# An antibody Fv against a UBN2 domain-containing protein

## The starting interface

The target was a UBN2 domain-containing protein from Sesamum, and the sequence shown may be one domain of it. The binder was an antibody Fv, a heavy and a light variable domain. Structures and rankings alike are computed: they forecast how good an interface looks, and no experiment stands behind them. Residues are numbered sequentially along each chain.

Target sequence: MLRMKEVHVVPDRHIRYAATKAFFRTKMAEGSSVQSHGVKMLSLVQKLEYLKAGLDNDTYIDVILQSLPPSYDPFIINYNMNGLDKSIHELINMLVQYETTTHKTVRGY

Starting design: VH: EVQLVESGGGLVQPGGSLRLSCAASGFTLSNSDMHWVRQAPGKGLEWVAGIDLGDGGTYYADSVKGRFTISADTSKNTAYLQMNSLRAEDTAVYYCARGDDDDPLPIKYWGQGTLVTVSS VL: DIQMTQSPSSLSASVGDRVTITCRASQDIFAFLAWYQQKPGKAPKLLISWADLLESGVPSRFSGSGSGTDFTLTISSLQPEDFATYYCQQDLGDSLTFGQGTKVEIK

A model of the two together, with the target as the first chain:
Amino acid sequence: MLRMKEVHVVPDRHIRYAATKAFFRTKMAEGSSVQSHGVKMLSLVQKLEYLKAGLDNDTYIDVILQSLPPSYDPFIINYNMNGLDKSIHELINMLVQYETTTHKTVRGY
Amino acid sequence: EVQLVESGGGLVQPGGSLRLSCAASGFTLSNSDMHWVRQAPGKGLEWVAGIDLGDGGTYYADSVKGRFTISADTSKNTAYLQMNSLRAEDTAVYYCARGDDDDPLPIKYWGQGTLVTVSS
Amino acid sequence: DIQMTQSPSSLSASVGDRVTITCRASQDIFAFLAWYQQKPGKAPKLLISWADLLESGVPSRFSGSGSGTDFTLTISSLQPEDFATYYCQQDLGDSLTFGQGTKVEIK
């Protein structure tokens, strides 16, 4: 039943371990780009799915929210209070919008 | 200041062995992966082996599996490449390389390389 | 193994030219791609990580784009110090693979 192609794509345990570690440990530095961070987190999720080590969307969202620096606490509070149920892409878009609005607000000369 | 210094290169006959060392300074070997990358004269870059210092996992290119062994001694802040059953096509400059502590993706820091020549 | 194919293998260009180098992966690698510059006798230097993130200290004339299988490195206005060989590299699988390199030469 096994095909040579399927055997070659089975991931080693340590690769799955490393991908899981990277996803849970990656944090956004205060003042860095949330769009860039979103690309990293989405790619780490995609790697977990590729390795057949995927989690539920709620877990992905929770880890992404917890990866944000303290300046995003108002966003997280609002997201949780409104009971939002977004995809990762939708969440990243909302975070980019939030960064733009916050940057615009503090961008006084 | 982060530095990686390779040593142990030299001339060896086919079928011989060499052990390469990569001494790190300016940082402690920690969560980032360590890698060996080689470049044959006039050719491109070829990844050879990697080690995840967090879990001890090792990775090898198909061209070296079973012949090369990557290892690390964190107490000496040093990575190693044991090369056995050397072939003429293993002739290359061998770079040791690592990523940043805070970013799981890129190889960022490179040594200047050590030359391995496999010739009769 | 995930194969990385660069195009072109070499090119000649003048100072001030816009240079585009492409890299194609044999499968979806999402954003797990880096670009390196290498000058003769030197170790490679990281330019771009995560397909489009410019490394600190790298001039803004360098940019990366793409995701999935097709990636591009662009030099908007080539400078004398940019004549070098450029490599893409993937880090999705259990092995890292480099493209074969693109040599950028002075015309």
């Amino acid at each position: 039943m096994l095909r040579m192609k399927e055997v070659h794509v089975v991931p080693d345990r340590h690769i799955r371990y490393a991908a899981t570690k990277a996803f849970f440990r990656t944090k956004m530095a205060e003042g860095s780009s949330v769009q860039s961070h979103g690309v990293k987190m989405l790619s780490l999720v995609q790697k977990l799915e590729y390795l057949k080590a995927g989690l539920d969307n709620d877990t992905y969202i929770d880890v992404i929210l917890q990866s944000l620096p303290p300046s995003y606490d108002p966003f997280i509070i609002n997201y949780n209070m409104n009971g939002l149920d977004k995809s990762i892409h939708e969440l990243i878009n909302m975070l980019v919008q939030y960064e733009t609005t916050t940057h615009k607000t503090v961008r006084g000369y | 200041e982060v530095q990686l210094v390779e040593s142990g290169g030299g001339l060896v006959q086919p079928g011989g062995s060499l052990r390469l060392s990569c001494a790190a300074s300016g940082f402690t070997l920690s969560n980032s992966d360590m890698h060996w990358v080689r470049q044959a004269p006039g050719k491109g870059l070829e990844w050879v082996a990697g080690i995840d210092l967090g879990d001890g996992g090792t990775y090898y290119a198909d061209s070296v599996k079973g012949r090369f062994t990557i290892s690390a001694d964190t107490s000496k802040n040093t990575a190693y490449l044991q090369m056995n059953s050397l072939r003429a096509e293993d002739t290359a400059v061998y770079y040791c390389a690592r990523g940043d502590d805070d970013d799981p993706l890129p190889i960022k820091y490179w040594g200047q390389g050590t030359l391995v020549t496999v010739s009769s | 193994d995930i194969q990385m194919t660069q195009s072109p293998s070499s090119l000649s260009a003048s100072v001030g030219d816009r240079v585009t180098i492409t890299c194609r992966a044999s499968q979806d690698i999402f954003a797990f791609l880096a670009w390196y510059q290498q000058k003769p006798g030197k170790a490679p230097k990281l330019l771009i990580s995560w397909a489009d993130l410019l490394e600190s200290g790298v001039p803004s004339r360098f940019s990366g784009s793409g995701s999935g299988t097709d990636f591009t490195l662009t030099i908007s206005s080539l400078q004398p110090e940019d004549f070098a060989t450029y490599y893409c590299q993937q880090d999705l699988g259990d092995s890292l693979t480099f493209g074969q390199g693109t040599k950028v030469e002075i015309k």

In the starting model, the antibody sat mainly on helical parts of the target, on a surface rich in basic side chains. The heavy chain covered one side. In CDR-H2, Asp52 formed a salt bridge with the target's Lys21, Asp55 rested against Tyr17, and Tyr59 lay on His14 and Ile15. In CDR-H3, Asp103 paired with Lys40, and Pro104 touched Ala22.

The light chain covered the other side. In CDR-L1, Phe30 lay against the target's Gln46, Phe32 against Ser43, Leu44 and Lys47, and Gln27 hydrogen-bonded to Tyr50. Trp50 of CDR-L2 covered Lys40 and Leu44. In CDR-L3, the backbones of Asp91 and Leu92 hydrogen-bonded to Lys47, Leu92 also lay against Lys47 and Tyr50, and Asp94 met Ile15. This design was the first incumbent, the one each candidate had to beat.

## Light CDR-L1 at Gln46

The first candidate carried one edit, phenylalanine 30 to glutamine in the light chain, and it ranked far lower than the incumbent. Phe30 had lain against the target's Gln46. With glutamine there, the model could not place the side chain reliably, so no replacement contact can be described. A likely reason is that glutamine is polar and lacks the aromatic surface that phenylalanine offered. The incumbent kept Phe30.

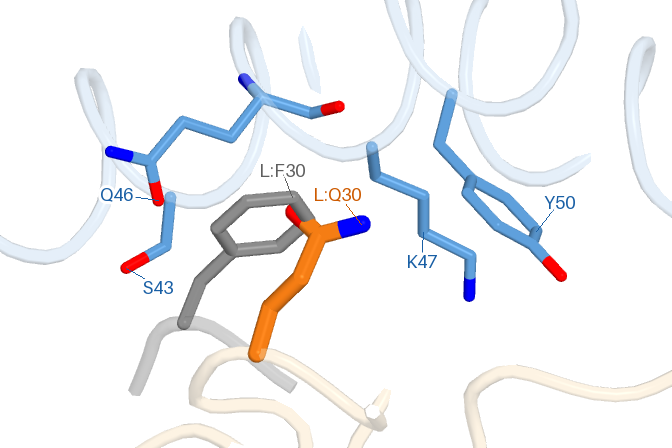
Light phenylalanine 30 to glutamine, with the old side chain in gray, the new one in orange and the target's Ser43, Gln46, Lys47 and Tyr50 in blue. Here and below, any dashes link polar atoms that lie close in one sampled model; only those that persist from model to model count as bonds in the text.

## Heavy CDR-H2 around His14 and Tyr17

Next came aspartate 55 to glutamate in the heavy chain, which ranked level with the incumbent. Asp55 had rested against the target's Tyr17; Glu55 did the same and added a hydrogen bond to it. Both side chains are acidic and differ by a single carbon in length, which probably explains why so little changed. With no gain in rank, Asp55 stayed.

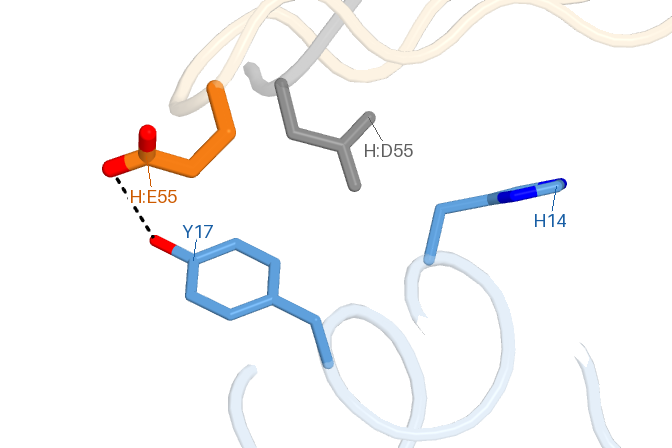
Heavy aspartate 55 to glutamate, beside the target's His14 and Tyr17.

Two positions along the same loop, the edit was glycine 57 to tyrosine, and this candidate ranked higher. Gly57 had only grazed the target's His14. Tyr57 lay against His14 and hydrogen-bonded to Asp12, while heavy Asp52 and Tyr59 gained hydrogen bonds to His14. Some contacts went the other way: heavy Asp55 left Tyr17, and light Asp91 lost its backbone hydrogen bond to Lys47. The inference is that an aromatic ring with a hydroxyl group gave this spot a surface and a polar group that glycine lacks. Tyr57 was carried forward.

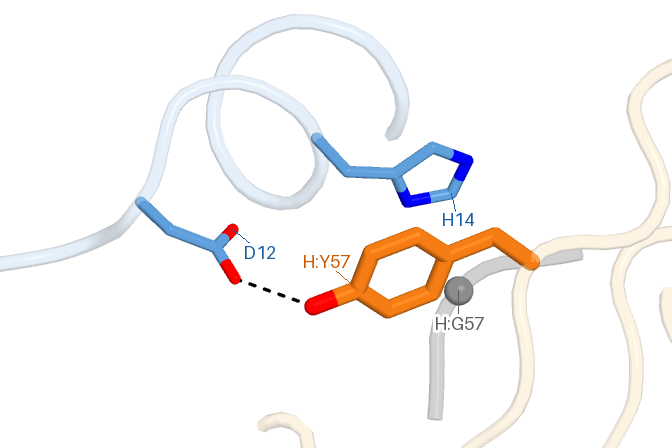
Heavy glycine 57 to tyrosine, beside the target's Asp12 and His14.

## Paired edits across the two chains

One candidate combined asparagine 31 to serine in heavy CDR-H1 with aspartate 91 to serine in light CDR-L3, and it ranked about the same as the incumbent. Heavy Asn31 had leaned on the target's Arg25; Ser31 hydrogen-bonded to Arg25 and, through its backbone, to Lys21. Light residue 91 made only slight contact with Lys47 before and after. Elsewhere, heavy Tyr57 lost its hydrogen bond to Asp12, which may have offset the new contacts. Neither edit was kept.

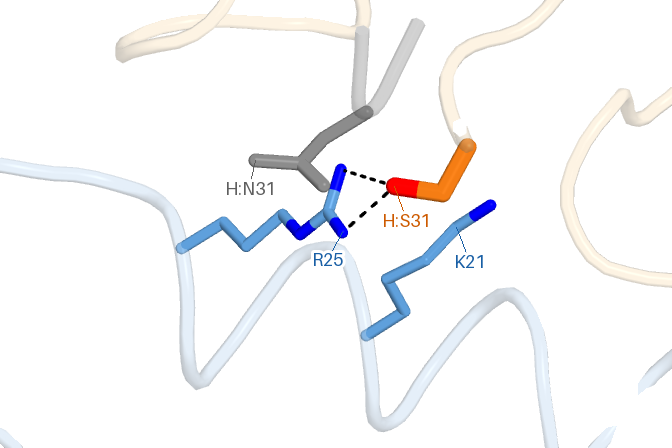
Heavy asparagine 31 to serine, with the old binder laid onto the new pose, beside the target's Lys21 and Arg25.

Another pair was tyrosine 57 to glycine in heavy CDR-H2 and alanine 31 to lysine in light CDR-L1. It ranked far lower. Gly57 had no lasting contact with the target, so Tyr57's hold on Asp12 and His14 was gone. Light Ala31 had brushed Val39 and Ser43, whereas Lys31 only brushed Gln46. The whole antibody also settled in a different pose. Losing the tyrosine probably hurt, and a lysine added near a lysine-rich surface may have hurt too, but this pair cannot divide the blame. Tyr57 and Ala31 remained.

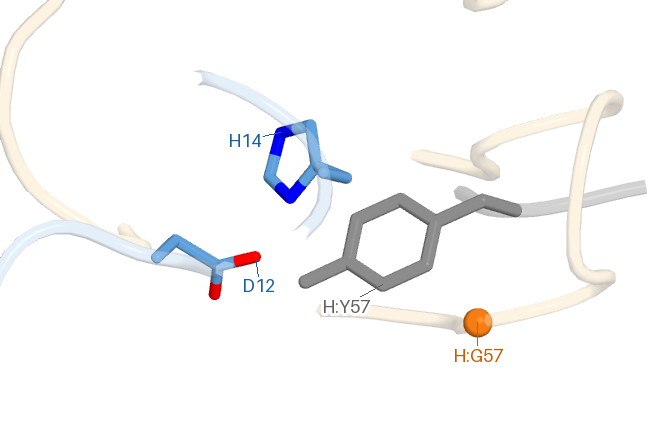
Heavy tyrosine 57 to glycine, beside the target's Asp12 and His14.

A further pair joined glycine 54 to glutamate in heavy CDR-H2 with glycine 93 to serine in light CDR-L3, and it ranked higher. Gly54 had made no steady contact, while Glu54 formed salt bridges with the target's Lys21 and Arg25. Light residue 93 had no steady contact in either form. Heavy Asp103 also came to rest against Lys40. An acid facing two basic side chains is a plausible source of the gain, though the edits were never separated. Both Glu54 and Ser93 joined the incumbent.

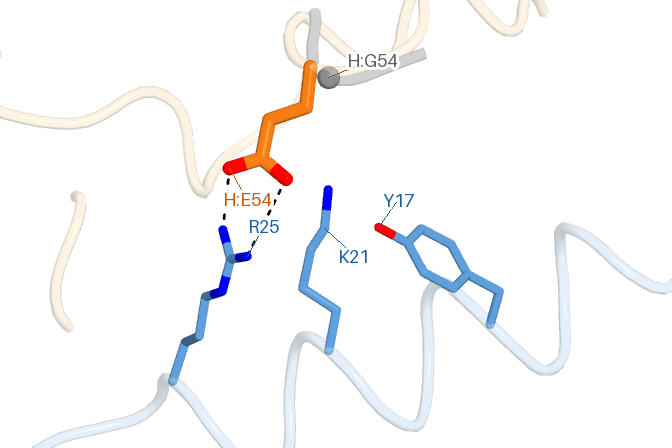
Heavy glycine 54 to glutamate, beside the target's Tyr17, Lys21 and Arg25.

## Heavy position 57 and light position 30

With tyrosine 57 to leucine in the heavy chain, the candidate ranked lower. Leu57 still lay against the target's His14 but had no hydrogen bond to Asp12. Heavy Asp52 and Asp55 also lost their hydrogen bonds to His14, although Asp55 regained contact with Tyr17. Leucine is greasy but has no polar group, so it could probably fill only part of tyrosine's role. The incumbent kept Tyr57.

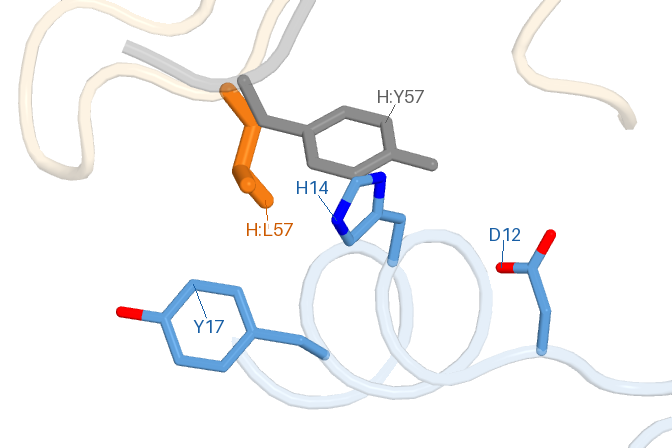
Heavy tyrosine 57 to leucine, beside the target's Asp12, His14 and Tyr17.

The following candidate paired tyrosine 57 to asparagine in the heavy chain with phenylalanine 30 to leucine in the light chain, and it ranked far lower. Tyr57 had held Asp12 and His14, and Phe30 had lain against Gln46 and Tyr50. Neither new side chain could be placed with confidence. Both edits removed an aromatic ring, a likely common cause, but their shares cannot be told apart. Neither was carried forward.

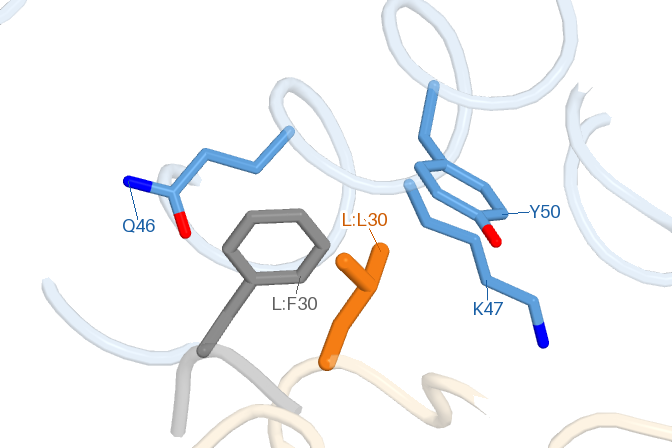
Light phenylalanine 30 to leucine, beside the target's Gln46, Lys47 and Tyr50.

## Light-chain aromatics

In CDR-L2, tryptophan 50 to glutamate ranked far lower. Trp50 had spread over the target's Lys40, Ser43 and Leu44. Glu50 did form a salt bridge with Lys40, but contact with Ser43 and Leu44 disappeared, and across the interface heavy Asp55, Tyr57 and Tyr59 lost hydrogen bonds. One charge pair was apparently no substitute for a large aromatic surface. Trp50 stayed.

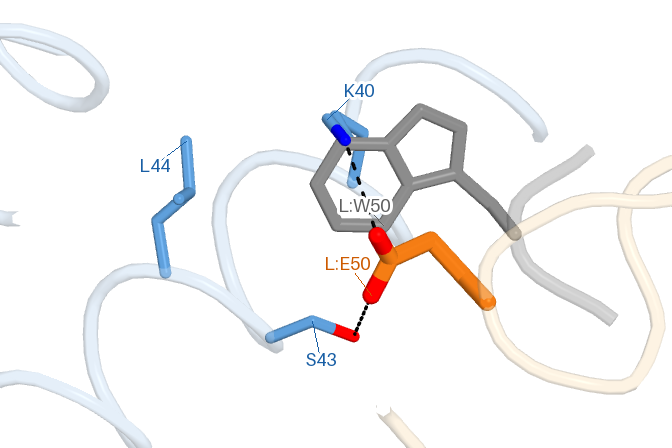
Light tryptophan 50 to glutamate, beside the target's Lys40, Ser43 and Leu44.

Back in CDR-L1, phenylalanine 30 to tyrosine ranked lower. Tyr30 kept its contact with the target's Tyr50 but lost the one with Gln46, and heavy Tyr59 lost its hydrogen bond to His14. The ring was retained, so the added polar hydroxyl is the probable problem. Phe30 was retained as well.

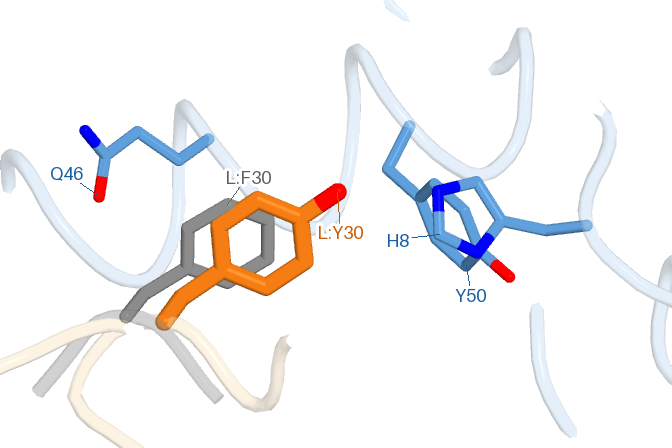
Light phenylalanine 30 to tyrosine, beside the target's His8, Gln46 and Tyr50.

## Heavy CDR-H3 and light CDR-L2

Aspartate 102 to tyrosine in heavy CDR-H3 was tried together with leucine 53 to isoleucine in light CDR-L2, and the candidate ranked higher. Asp102 had met the target's Lys27, including a hydrogen bond between the two backbones; Tyr102 showed no steady contact in its place. Light Leu53 had touched Ser36 and Lys40, and Ile53 kept only Ser36. Light Ala31 gained a backbone hydrogen bond to Ser43, while heavy Asp103 no longer rested against Lys40. These changes do not readily explain the improvement, nor do they show which edit mattered. Both were carried forward.

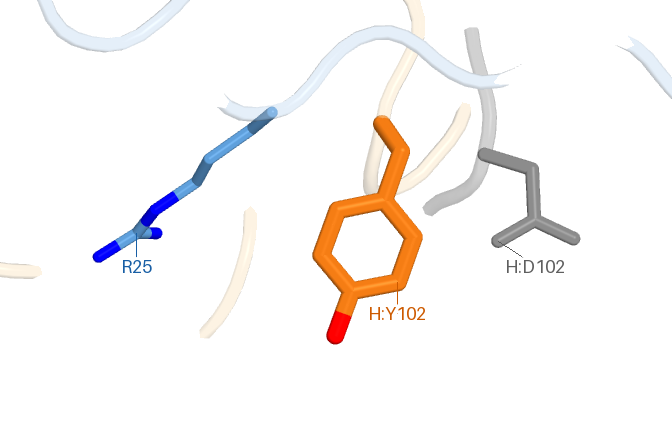
Heavy aspartate 102 to tyrosine, with the old binder laid onto the new pose, beside the target's Arg25.

## Light CDR-L3 and CDR-L2

Then aspartate 91 to glycine in the light chain ranked higher. Both residues made only marginal contact with the target's Lys47. The one notable change lay elsewhere, where light Asp52 gained a hydrogen bond to Ser36. The contacts at position 91 itself leave the gain unexplained. Gly91 entered the incumbent.

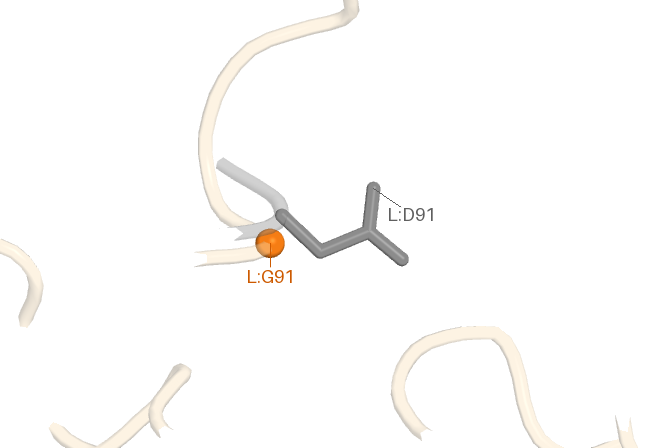
Light aspartate 91 to glycine, with no target residue close enough to be drawn.

Against this updated background, tryptophan 50 to glutamate was tried again in the light chain, and again it ranked far lower. This time Glu50 formed no salt bridge and merely skimmed the target's Val39, Lys40 and Ser43. Light Phe30 and Ala31 lost contacts with Ser43 too. The earlier inference still fits: a small charged side chain leaves uncovered what tryptophan covers. Trp50 stayed.

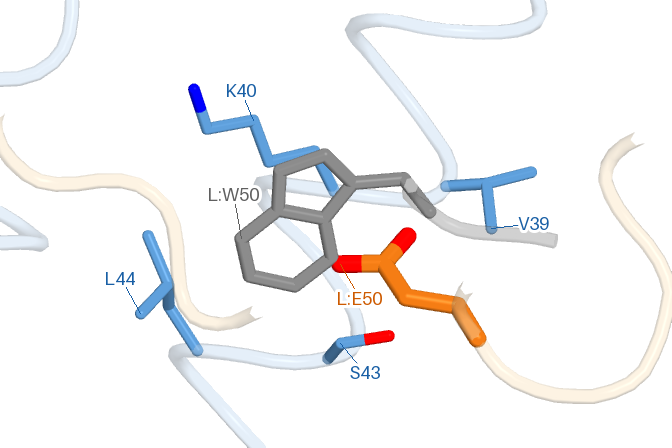
Light tryptophan 50 to glutamate in the updated background, beside the target's Val39, Lys40, Ser43 and Leu44.

## Heavy Asp103 and Tyr57

In CDR-H3, aspartate 103 to asparagine ranked lower. Asp103 had formed a salt bridge with the target's Lys40, and Asn103 made no steady contact. The two side chains are similar in size, so the missing negative charge is the likely cause. A new hydrogen bond from heavy Asp52 to His14 did not make up for it. Asp103 stayed.

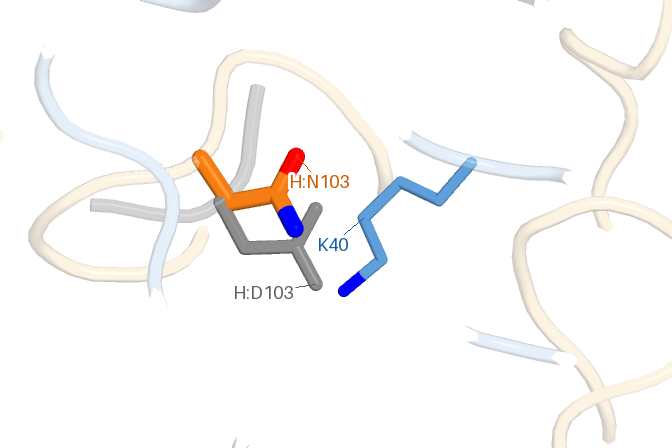
Heavy aspartate 103 to asparagine, beside the target's Lys40.

In CDR-H2, tyrosine 57 to arginine also ranked lower. Arg57 still lay against the target's His14 and hydrogen-bonded to its backbone, but the hydrogen bond to Asp12 was gone. Heavy Asp55 lost its contacts with His14, and Tyr102 came away from Arg25. Length and polarity evidently did not replace an aromatic ring bearing a hydroxyl. Tyr57 remained.

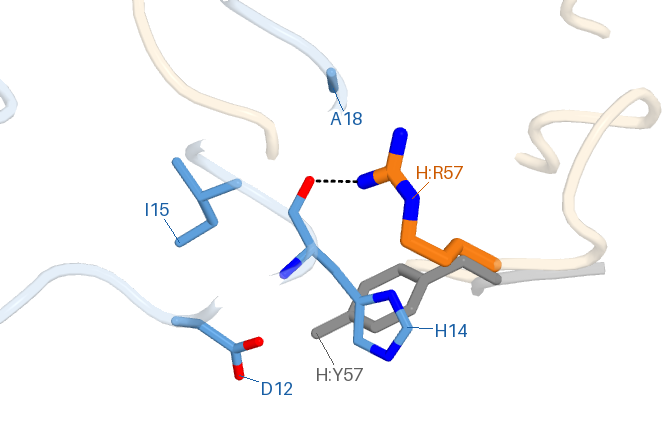
Heavy tyrosine 57 to arginine, beside the target's Asp12, His14, Ile15 and Ala18.

## The assembled design

The best design overall was therefore the incumbent holding Glu54, Tyr57 and Tyr102 in the heavy chain and Ile53, Gly91 and Ser93 in the light chain. It ranked far higher than the starting design, and its interface was predicted with confidence.

Final design: VH: EVQLVESGGGLVQPGGSLRLSCAASGFTLSNSDMHWVRQAPGKGLEWVAGIDLEDGYTYYADSVKGRFTISADTSKNTAYLQMNSLRAEDTAVYYCARGDDYDPLPIKYWGQGTLVTVSS VL: DIQMTQSPSSLSASVGDRVTITCRASQDIFAFLAWYQQKPGKAPKLLISWADILESGVPSRFSGSGSGTDFTLTISSLQPEDFATYYCQQGLSDSLTFGQGTKVEIK

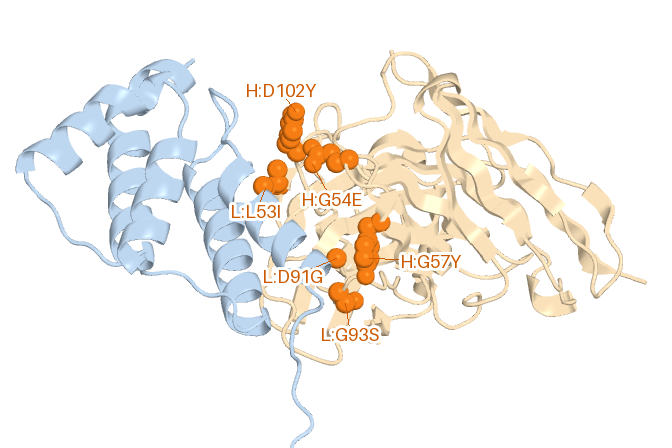
The whole final complex, with the target in pale blue, the binder in pale orange and the side chains that differ from the start as orange spheres.

## What this target wants from a binder

The predictions favored acids facing the target's basic side chains. Heavy Asp103 needed its charge to pair with Lys40. Glu54 probably helped by reaching Lys21 and Arg25, though it arrived together with light Ser93. At heavy position 55, aspartate and glutamate served equally well.

They also favored aromatic side chains at particular places. Heavy position 57 suited tyrosine, which met both His14 and Asp12; leucine and arginine each ranked lower alone, and glycine and asparagine fared badly in pairs. Light position 30 suited phenylalanine over glutamine or tyrosine, with leucine doubtful because it was tested only in a pair. Light position 50 needed tryptophan, and glutamate failed there in two backgrounds, with or without a salt bridge.

Some lessons remain loose. Glycine at light position 91 was favored without a clear reason, and the benefit of heavy Tyr102 and light Ile53 is known only for the pair. Heavy Asp52 and light Phe32 made prominent contacts but were never varied. What the predictions advise against is trading a broad aromatic contact for a charge, or removing an acid that already has a basic partner.